Biochemist: A tryptophan stands out in one of the loops at this site on bacterial maltose O-acetyltransferase. Our binder is an antibody Fv, numbered sequentially along each chain.

The target sequence is: MALGGITIEDNVQIGPNVTLLTANHDIKQMNILNTKPIHIKQGAWIGARAIILPGITIGEHAIVGAGSVVTKSVANFDVVAGNPAKVIKRNGESHG

The starting antibody is: VH: EVQLVQSGGGLVKPGGSLRLSCAASGITLSDAVVSWVRQAPGKGLEWVSVIDNSGNIDYADSVKGRFTISRDNSKNTLYLQMNSLRAEDTAVYYCARDKESPEAPGAFAYWGQGTLVTVSS VL: DIQMTQSPSSLSASVGDRVTITCRASQSVKVFLNWYQQKPGKAPKLLIYAADLLQSGVPSRFSGSGSETEFTLTISSLHPDDFATYYCQQSIDYASLTFGQGTKVEIK

Modelled complex:
């Protein structure tokens, strides 16, 4: 999986070739890892080929569009897409 | 003003080849999802091929192995090389580019004028 | 491949009518569903993206709704300019795009 801790809650769906980055290497000190955990909360959906940067929380039922590069945490029920990912819908999927 | 200007169509015999061009002005193709979409006479739209903003390429099953999509960023131009053409490839071919905003990848806001390709004995 | 099925294939309507077109996906496309209008001899025109977001310059009588597998395009009050063919298209993974077969809206 990845270094630095990845937490994936229930009913999360992750598409093929998604990259979860929890570590950055300092080029001057290659034996030191800077780890920041990723947390993907229940019911989130992450599209194919998305890249999630270190330290990101993907909120409950959030949707990450295919090919997105997520540079900031995503609020519950938000839909984000693009590189860098931006919010395209807020509160789209809550109780109805 | 944004324009996608297409060229390269025409009449060709089965088994022949054509190359379609789509030159963009007022907008770039290099950081976008760009696609070829075709429409046979009297029929609906059919996706043909795509190149995304990272350079990943894919094709509809009906054209795999015969068609090649490419993008020349220095000329801001999209190409479709069509080989081993068949009668069922007869269609108007459109180039298309998604929205400038990152919030809608694959939602094609910009279209060329269309280029007719006729494959006939 | 994700198959997109539109209903109806064609319809006849009068100016001022409310028109509803449905698009069904063979599997979930989440909210990544787009709608296009096409007039004879012209390229398609984007109307709606991300299921319900209106493209710039499109009249507010057009609206979209739905998610997952079932989507609707609505024209609240049909104008003469709205007689055209309408297509849905999924973009959940834009390496495998598909269009619906189209819905032709004709004058009654």
């Amino acid at each position: 999986m990845a270094l630095g801790g990845i937490t994936i809650e229930d009913n999360v769906q992750i598409g093929p070739n998604v990259t979860l980055l929890t570590a950055n290497h300092d080029i001057k000190q290659m034996n030191i890892l800077n780890t920041k955990p990723i947390h993907i909360k229940q019911g989130a959906w992450i599209g194919a080929r998305a890249i999630i940067l270190p330290g990101i929380t993907i909120g409950e039922h959030a949707i990450v569009g295919a090919g997105s590069v997520v540079t900031k945490s995503v609020a519950n029920f938000d839909v984000v897409a693009g590189n860098p990912a931006k919010v395209i819908k807020r509160n789209g999927e809550s109780h109805g | 003003e944004v324009q996608l200007v297409q060229s390269g169509g025409g009449l060709v015999k089965p088994g022949g080849s054509l190359r379609l061009s789509c030159a963009a002005s007022g907008i770039t193709l290099s950081d976008a999802v760009v696609s070829w979409v075709r429409q046979a006479p009297g029929k609906g739209l059919e996706w043909v091929s795509v190149i995304d903003n990272s350079g990943n390429i894919d094709y509809a099953d009906s054209v795999k192995g015969r068609f090649t999509i490419s993008r020349d960023n220095s000329k801001n131009t999209l190409y479709l090389q069509m080989n081993s053409l068949r009668a069922e490839d007869t269609a108007v071919y459109y180039c298309a580019r998604d929205k400038e905003s990152p919030e809608a990848p694959g939602a094609f806001a910009y279209w060329g004028q269309g280029t007719l390709v006729t494959v006939s004995s | 491949d994700i198959q997109m099925t539109q209903s109806p294939s064609s319809l006849s309507a009068s100016v001022g009518d409310r028109v509803t077109i449905t698009c069904r996906a063979s599997q979930s496309v989440k909210v990544f569903l787009n709608w296009y209008q096409q007039k004879p001899g012209k390229a398609p025109k984007l109307l709606i993206y991300a299921a319900d977001l209106l493209q710039s310059g499109v009249p507010s009588r057009f609206s979209g709704s739905g998610s997952e597998t079932e989507f609707t395009l609505t024209i609240s009050s049909l104008h003469p300019d709205d007689f055209a063919t309408y297509y849905c298209q999924q973009s959940i993974d834009y390496a495998s795009l598909t269009f619906g077969q189209g819905t032709k809206v004709e004058i009654k």

How do they meet?

Structural biologist: All structures and outcomes here come from computation, with nothing measured experimentally. That tryptophan is the target's Trp45, and light-chain Lys30, Phe32 and Ile92 lie against it. Heavy-chain Asp52 forms a salt bridge with the target's Arg49, and light-chain Asp52 forms one with Lys89. Heavy-chain CDR-H3 rests on the target's Lys86 and Ile88.

Biochemist: What happens with light-chain V31Q+I92W?

Structural biologist: That candidate is far inferior by the score. Val31 in CDR-L1 lay against the target's Lys89, and Ile92 in CDR-L3 against Trp45, but now the antibody cannot be placed reliably. Added polarity or bulk could be responsible, and the pair doesn't separate them. The starting antibody remains the working design.

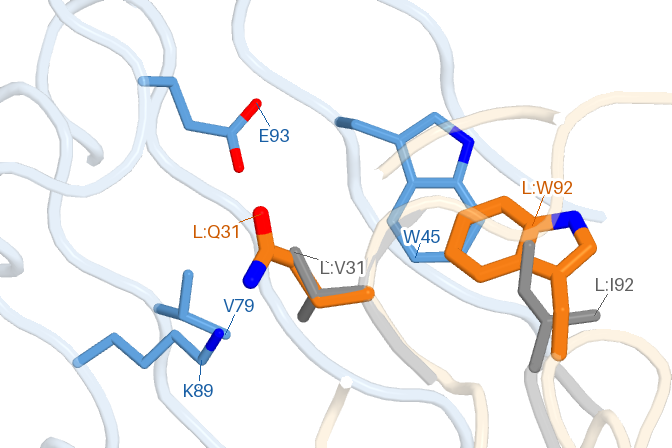
Light-chain V31Q+I92W is overlaid on the earlier pose near Trp45, Val79 and Lys89, with old side chains gray, new ones orange and target residues blue. Throughout, dashed lines are the polar contacts of just the one model drawn; a bond that most other predictions lack is treated as absent in the text.

Biochemist: And heavy-chain V33F?

Structural biologist: The modelled interaction gets much weaker. Val33 in CDR-H1 has no consistent target contact, so contacts don't explain why the pose becomes uncertain. Perhaps the ring disturbs the antibody's own loops.

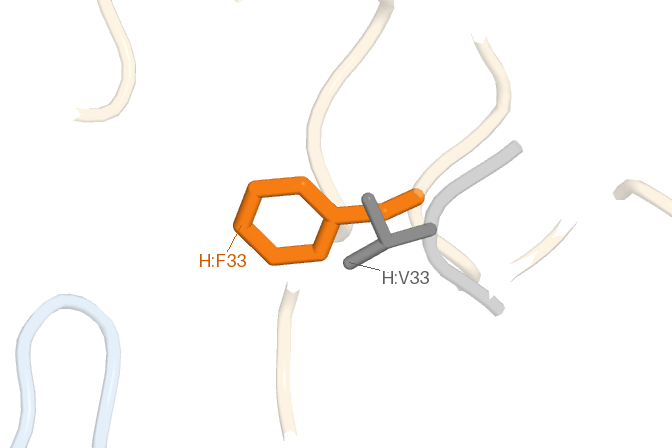
Heavy-chain V33F is shown with no target residue close enough to draw.

Biochemist: What about heavy-chain E103Q+P105L, in CDR-H3?

Structural biologist: The predicted effect is positive, and this becomes the working design. Glu103 lay against the target's Ile88, whereas Gln103 just grazes Ala81 and Gly82. Pro105 only brushed Ala81, but Leu105 settles against both Ala81 and Ile88. Light-chain Leu53 also gains contact with Lys89. Losing a charge and adding a hydrocarbon side chain plausibly suit this nonpolar patch, though neither substitution can be credited alone.

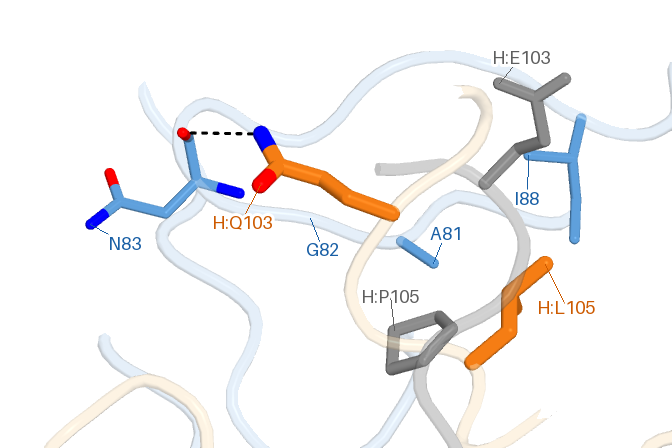
Heavy-chain E103Q+P105L is shown near Ala81, Gly82 and Ile88, with the old binder overlaid on the new pose.

Biochemist: How does heavy-chain D52G fare?

Structural biologist: It is much less likely to bind, by the model. In the working design this CDR-H2 aspartate only skims the target's Arg49, yet glycine leaves no dependable pose. The negative charge may still help near arginine, or glycine may loosen the loop.

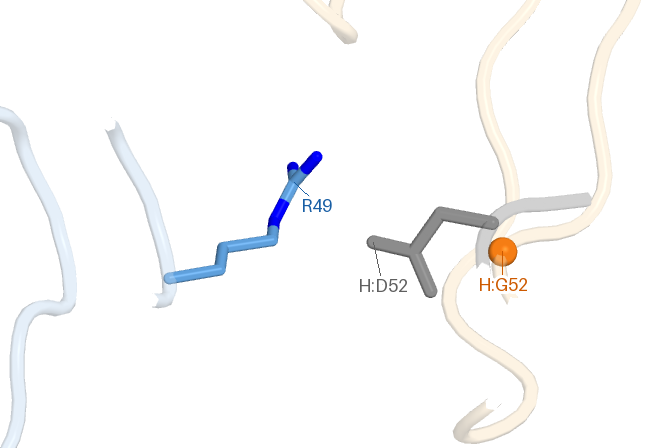
Heavy-chain D52G is overlaid on the earlier pose beside Arg49.

Biochemist: Suppose we combine heavy-chain N56E with light-chain K30I?

Structural biologist: The predicted effect is strongly negative. Asn56 in CDR-H2 had a marginal contact with the target's Arg49, while Lys30 lay along Trp45 and Ile63. The new pose is unresolved. Lysine's long, flexible chain may cover a ring better than branched isoleucine does, but the glutamate could equally be responsible.

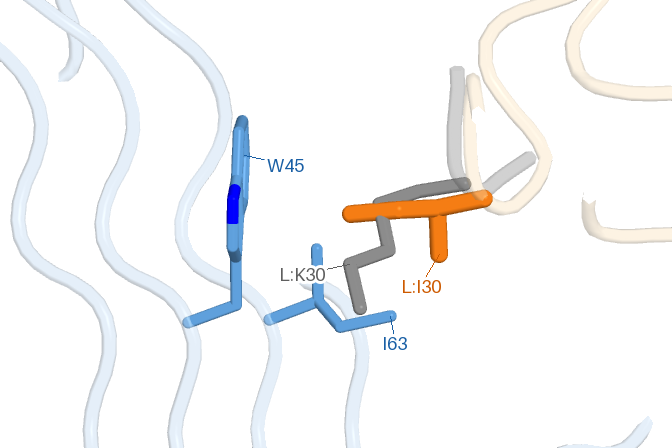
Light-chain K30I is overlaid on the earlier pose beside Trp45 and Ile63.

Biochemist: What does heavy-chain A104L do?

Structural biologist: The modelled interaction gets much stronger, so the working design takes this substitution. Ala104 in CDR-H3 hardly reached the target's Ala81. Leu104 sits against Gly82, and heavy-chain Pro102 gains contact with Asn83. Glycine has no side chain, so it probably leaves room that leucine can fill and alanine cannot.

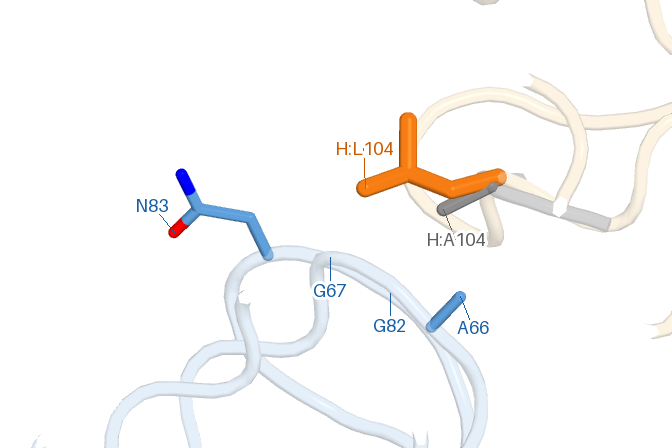
Heavy-chain A104L is shown near Ala66, Gly67, Gly82 and Asn83.

Biochemist: And light-chain F32L?

Structural biologist: By the score it is far inferior. Phe32 in CDR-L1 spans the target's Trp45, Ile63, Gly65 and Val79, and with leucine no convincing arrangement emerges. Leucine is hydrophobic too, so I suspect the broad, flat ring is what matters.

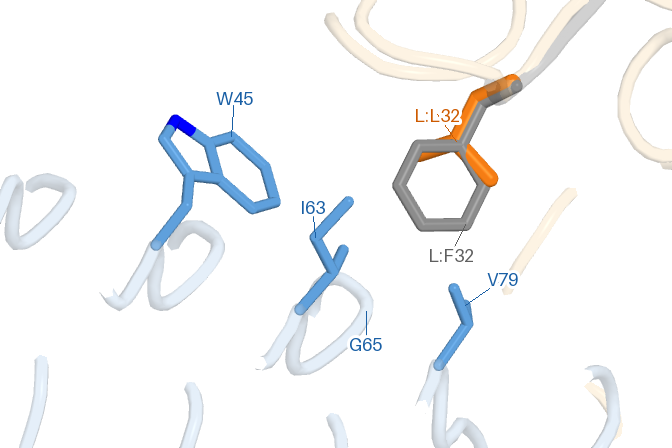
Light-chain F32L is overlaid on the earlier pose among Trp45, Ile63, Gly65 and Val79.

Biochemist: What about heavy-chain S54D+light-chain F32V?

Structural biologist: The model makes binding much less likely. Ser54 in CDR-H2 only brushed the target's Asn83, while Phe32 covered the patch around Trp45. The antibody's placement is now uncertain. Losing the ring could be enough, given the leucine result, but the aspartate's part is unknown.

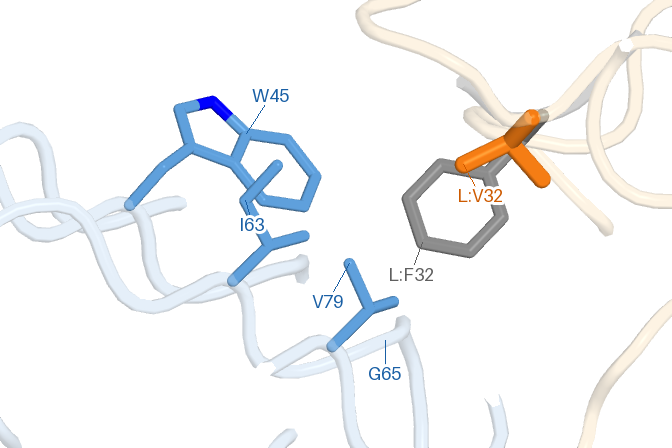
Light-chain F32V is overlaid on the earlier pose among Trp45, Ile63, Gly65 and Val79.

Biochemist: And light-chain F32I by itself?

Structural biologist: Its predicted effect is strongly negative. The phenylalanine contacts again give way to an unreliable pose. Apparently a branched aliphatic side chain cannot cover that surface as a ring does.

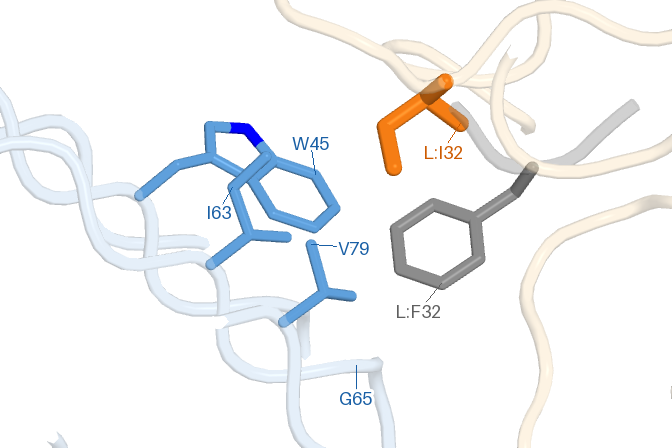
Light-chain F32I is shown with Trp45, Ile63, Gly65 and Val79.

Biochemist: Next door, what does light-chain V31P do?

Structural biologist: It greatly weakens the modelled interaction. Val31 now rests on the target's Val79, a natural hydrophobic pairing, and the proline candidate has no trustworthy pose. Proline restricts the backbone and removes an amide hydrogen, which might distort the loop carrying Phe32.

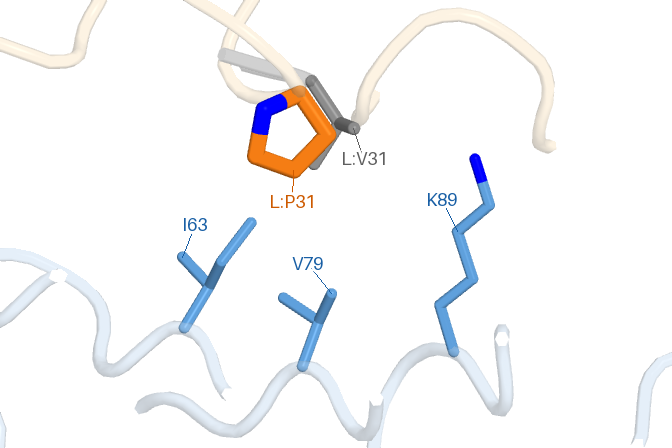
Light-chain V31P is shown near Ile63, Val79 and Lys89.

Biochemist: How about light-chain I92L?

Structural biologist: It is about level by the score, and the working design keeps isoleucine. Both side chains lie against the target's Trp45, so the position of the branch seems unimportant.

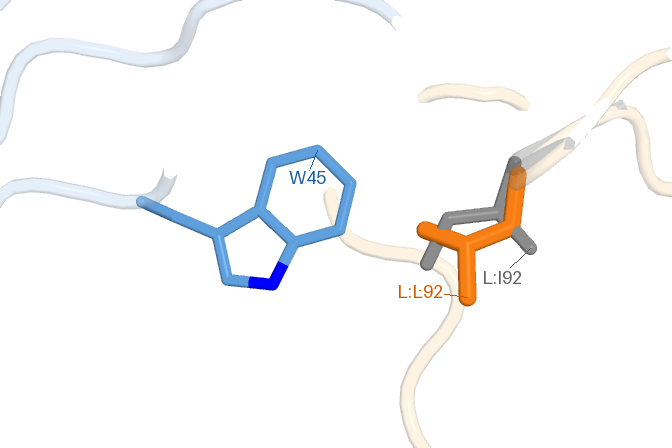
Light-chain I92L is shown beside Trp45.

Biochemist: What comes of light-chain F32W?

Structural biologist: The predicted effect is roughly neutral, so phenylalanine stays. Tryptophan covers the same target residues, Trp45, Ile63, Gly65 and Val79, which supports the case for an aromatic ring. Elsewhere, heavy-chain Gln103 loses contact with Ile88 and light-chain Val31 with Val79, perhaps offsetting any benefit from the larger ring.

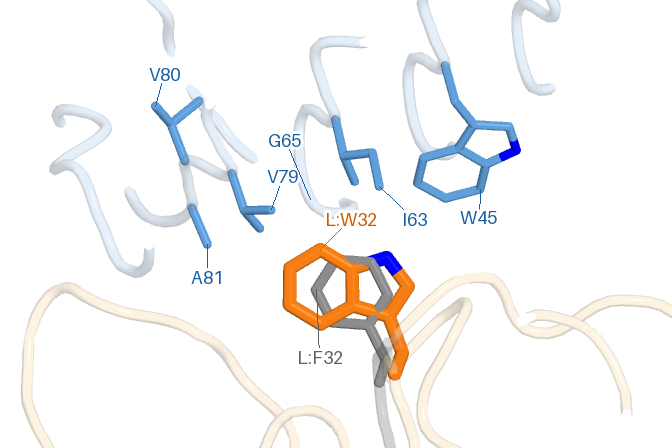
Light-chain F32W is shown among Trp45, Ile63, Gly65, Val79 and Ala81.

Biochemist: And heavy-chain P102N?

Structural biologist: This candidate is superior by the score and becomes the working design. Pro102 in CDR-H3 lay against the target's Asn83 and made a backbone-to-backbone hydrogen bond with it. Asn102 keeps just the hydrogen bond, so the contacts don't explain the gain. Removing proline may let the loop settle more comfortably.

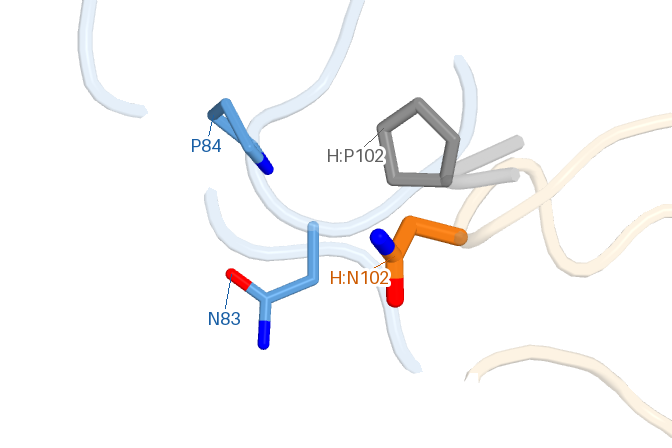
Heavy-chain P102N is shown beside Asn83 and Pro84.

Biochemist: What happens with light-chain D93Y?

Structural biologist: The modelled interaction becomes far weaker. Asp93 in CDR-L3 has a salt bridge to the target's Arg49, whereas tyrosine lies against Ala48. Heavy-chain Gln103 also loses its Ile88 contact. A nonpolar contact seems a poor exchange for the charge pair.

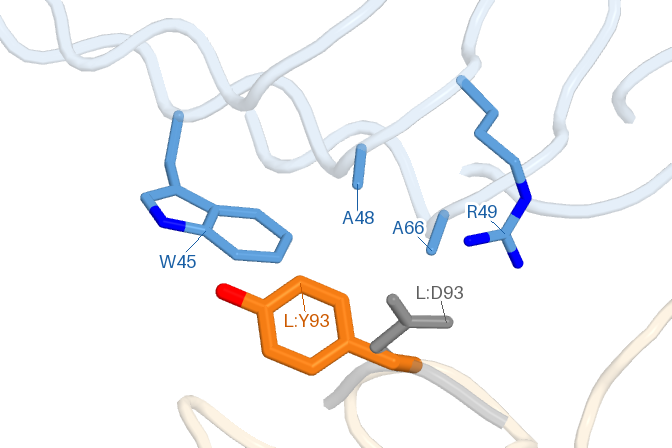
Light-chain D93Y is shown near Trp45, Ala48, Arg49 and Ala66.

Biochemist: And light-chain I92V?

Structural biologist: By the model, it is about as likely to bind as the working design, which stays as it is. Valine still reaches the target's Trp45, so one carbon fewer appears tolerable.

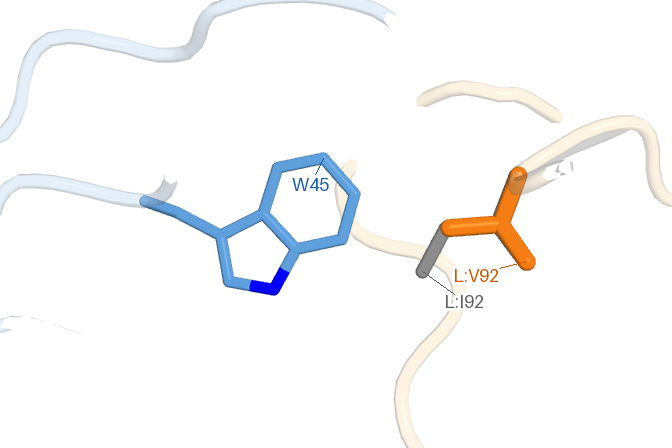
Light-chain I92V is shown beside Trp45.

Biochemist: What about light-chain F32L+A51P?

Structural biologist: That pair is far inferior by the score. Phe32 covered the target's Trp45 patch, Ala51 in CDR-L2 just grazed Lys89, and the candidate cannot be positioned with confidence. F32L alone already cost heavily, so we learn little about the proline.

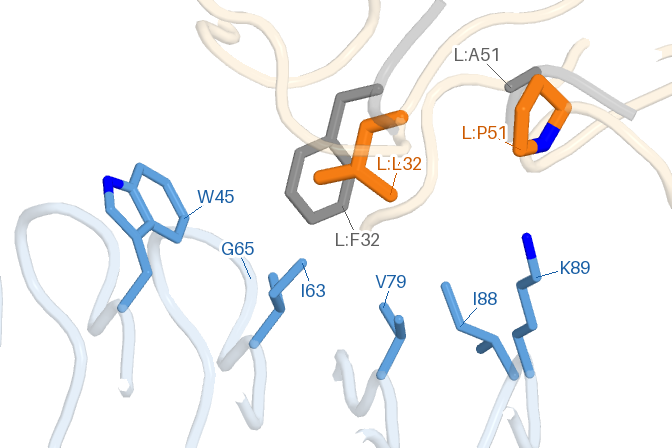
Light-chain F32L+A51P is shown with Trp45, Ile63, Gly65, Val79 and Lys89.

Biochemist: How does light-chain D93S+A95K turn out?

Structural biologist: The predicted effect is negative. Ser93 gives up the salt bridge to the target's Arg49 and only skims Ala66. Ala95, also in CDR-L3, brushed Arg49, while Lys95 finds no lasting contact. The lost charge pair fits the tyrosine result, although a lysine near arginine may contribute too.

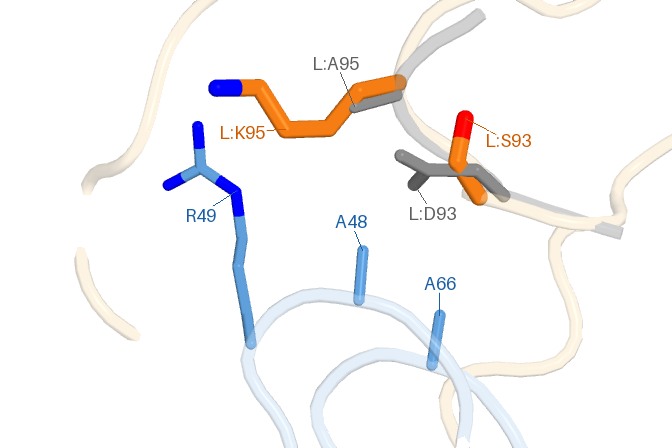
Light-chain D93S+A95K is shown near Ala48, Arg49 and Ala66.

Biochemist: And heavy-chain N102L?

Structural biologist: The modelled interaction is essentially unchanged, so asparagine stays. Leucine keeps the backbone hydrogen bond to the target's Asn83. With polar and nonpolar side chains doing equally well, the earlier gain probably came from removing proline.

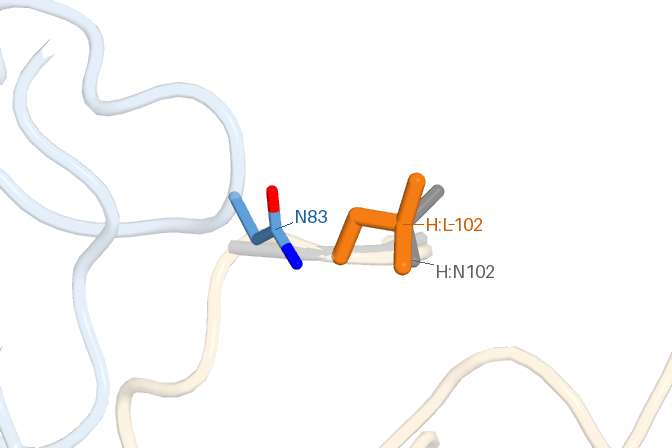
Heavy-chain N102L is shown beside Asn83.

Biochemist: Which design comes out best overall?

Structural biologist: The one carrying heavy-chain P102N+E103Q+A104L+P105L, all in CDR-H3. It is far superior to the start by the score, and its interface is confidently predicted.

Its sequence is: VH: EVQLVQSGGGLVKPGGSLRLSCAASGITLSDAVVSWVRQAPGKGLEWVSVIDNSGNIDYADSVKGRFTISRDNSKNTLYLQMNSLRAEDTAVYYCARDKESNQLLGAFAYWGQGTLVTVSS VL: DIQMTQSPSSLSASVGDRVTITCRASQSVKVFLNWYQQKPGKAPKLLIYAADLLQSGVPSRFSGSGSETEFTLTISSLHPDDFATYYCQQSIDYASLTFGQGTKVEIK

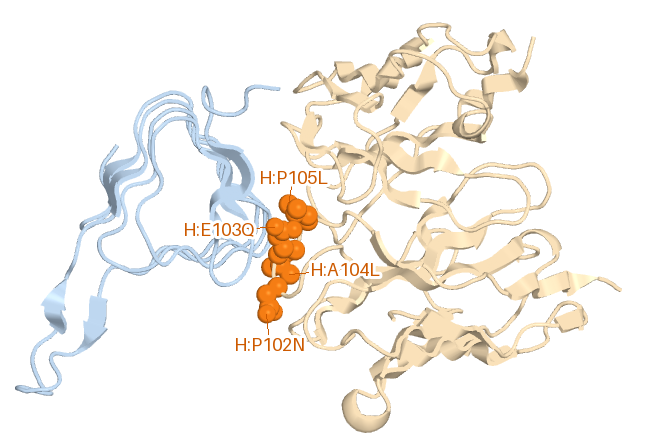
The final complex shows the target in pale blue and the binder in pale orange, with side chains that differ from the start as orange spheres.

Biochemist: So what does this target want from a binder?

Structural biologist: The predictions favor an aromatic ring at light-chain position 32, covering the target's Trp45, Ile63, Gly65 and Val79. Around it, they support keeping light-chain Lys30 and Val31, with isoleucine, leucine or valine at 92. Light-chain Asp93 should face Arg49. Light-chain Ala50, Asp52 and Leu53 hold Lys89, and Tyr94 rests on Ala66, though none of those four is varied here.

On the heavy chain, they favor leucine at 104 against the target's Gly67 and Gly82, along with the Gln103 and Leu105 pair. The backbones of positions 102 and 103 hydrogen-bond to Asn83 and Gly82 respectively, and asparagine or leucine serves at 102.

They disfavor aliphatic side chains at light-chain 32, proline at light-chain 31 or heavy-chain 102, and losing the acid at light-chain 93. Phenylalanine at heavy-chain 33 and glycine at heavy-chain 52 are also best avoided, even though those positions make little or no direct contact.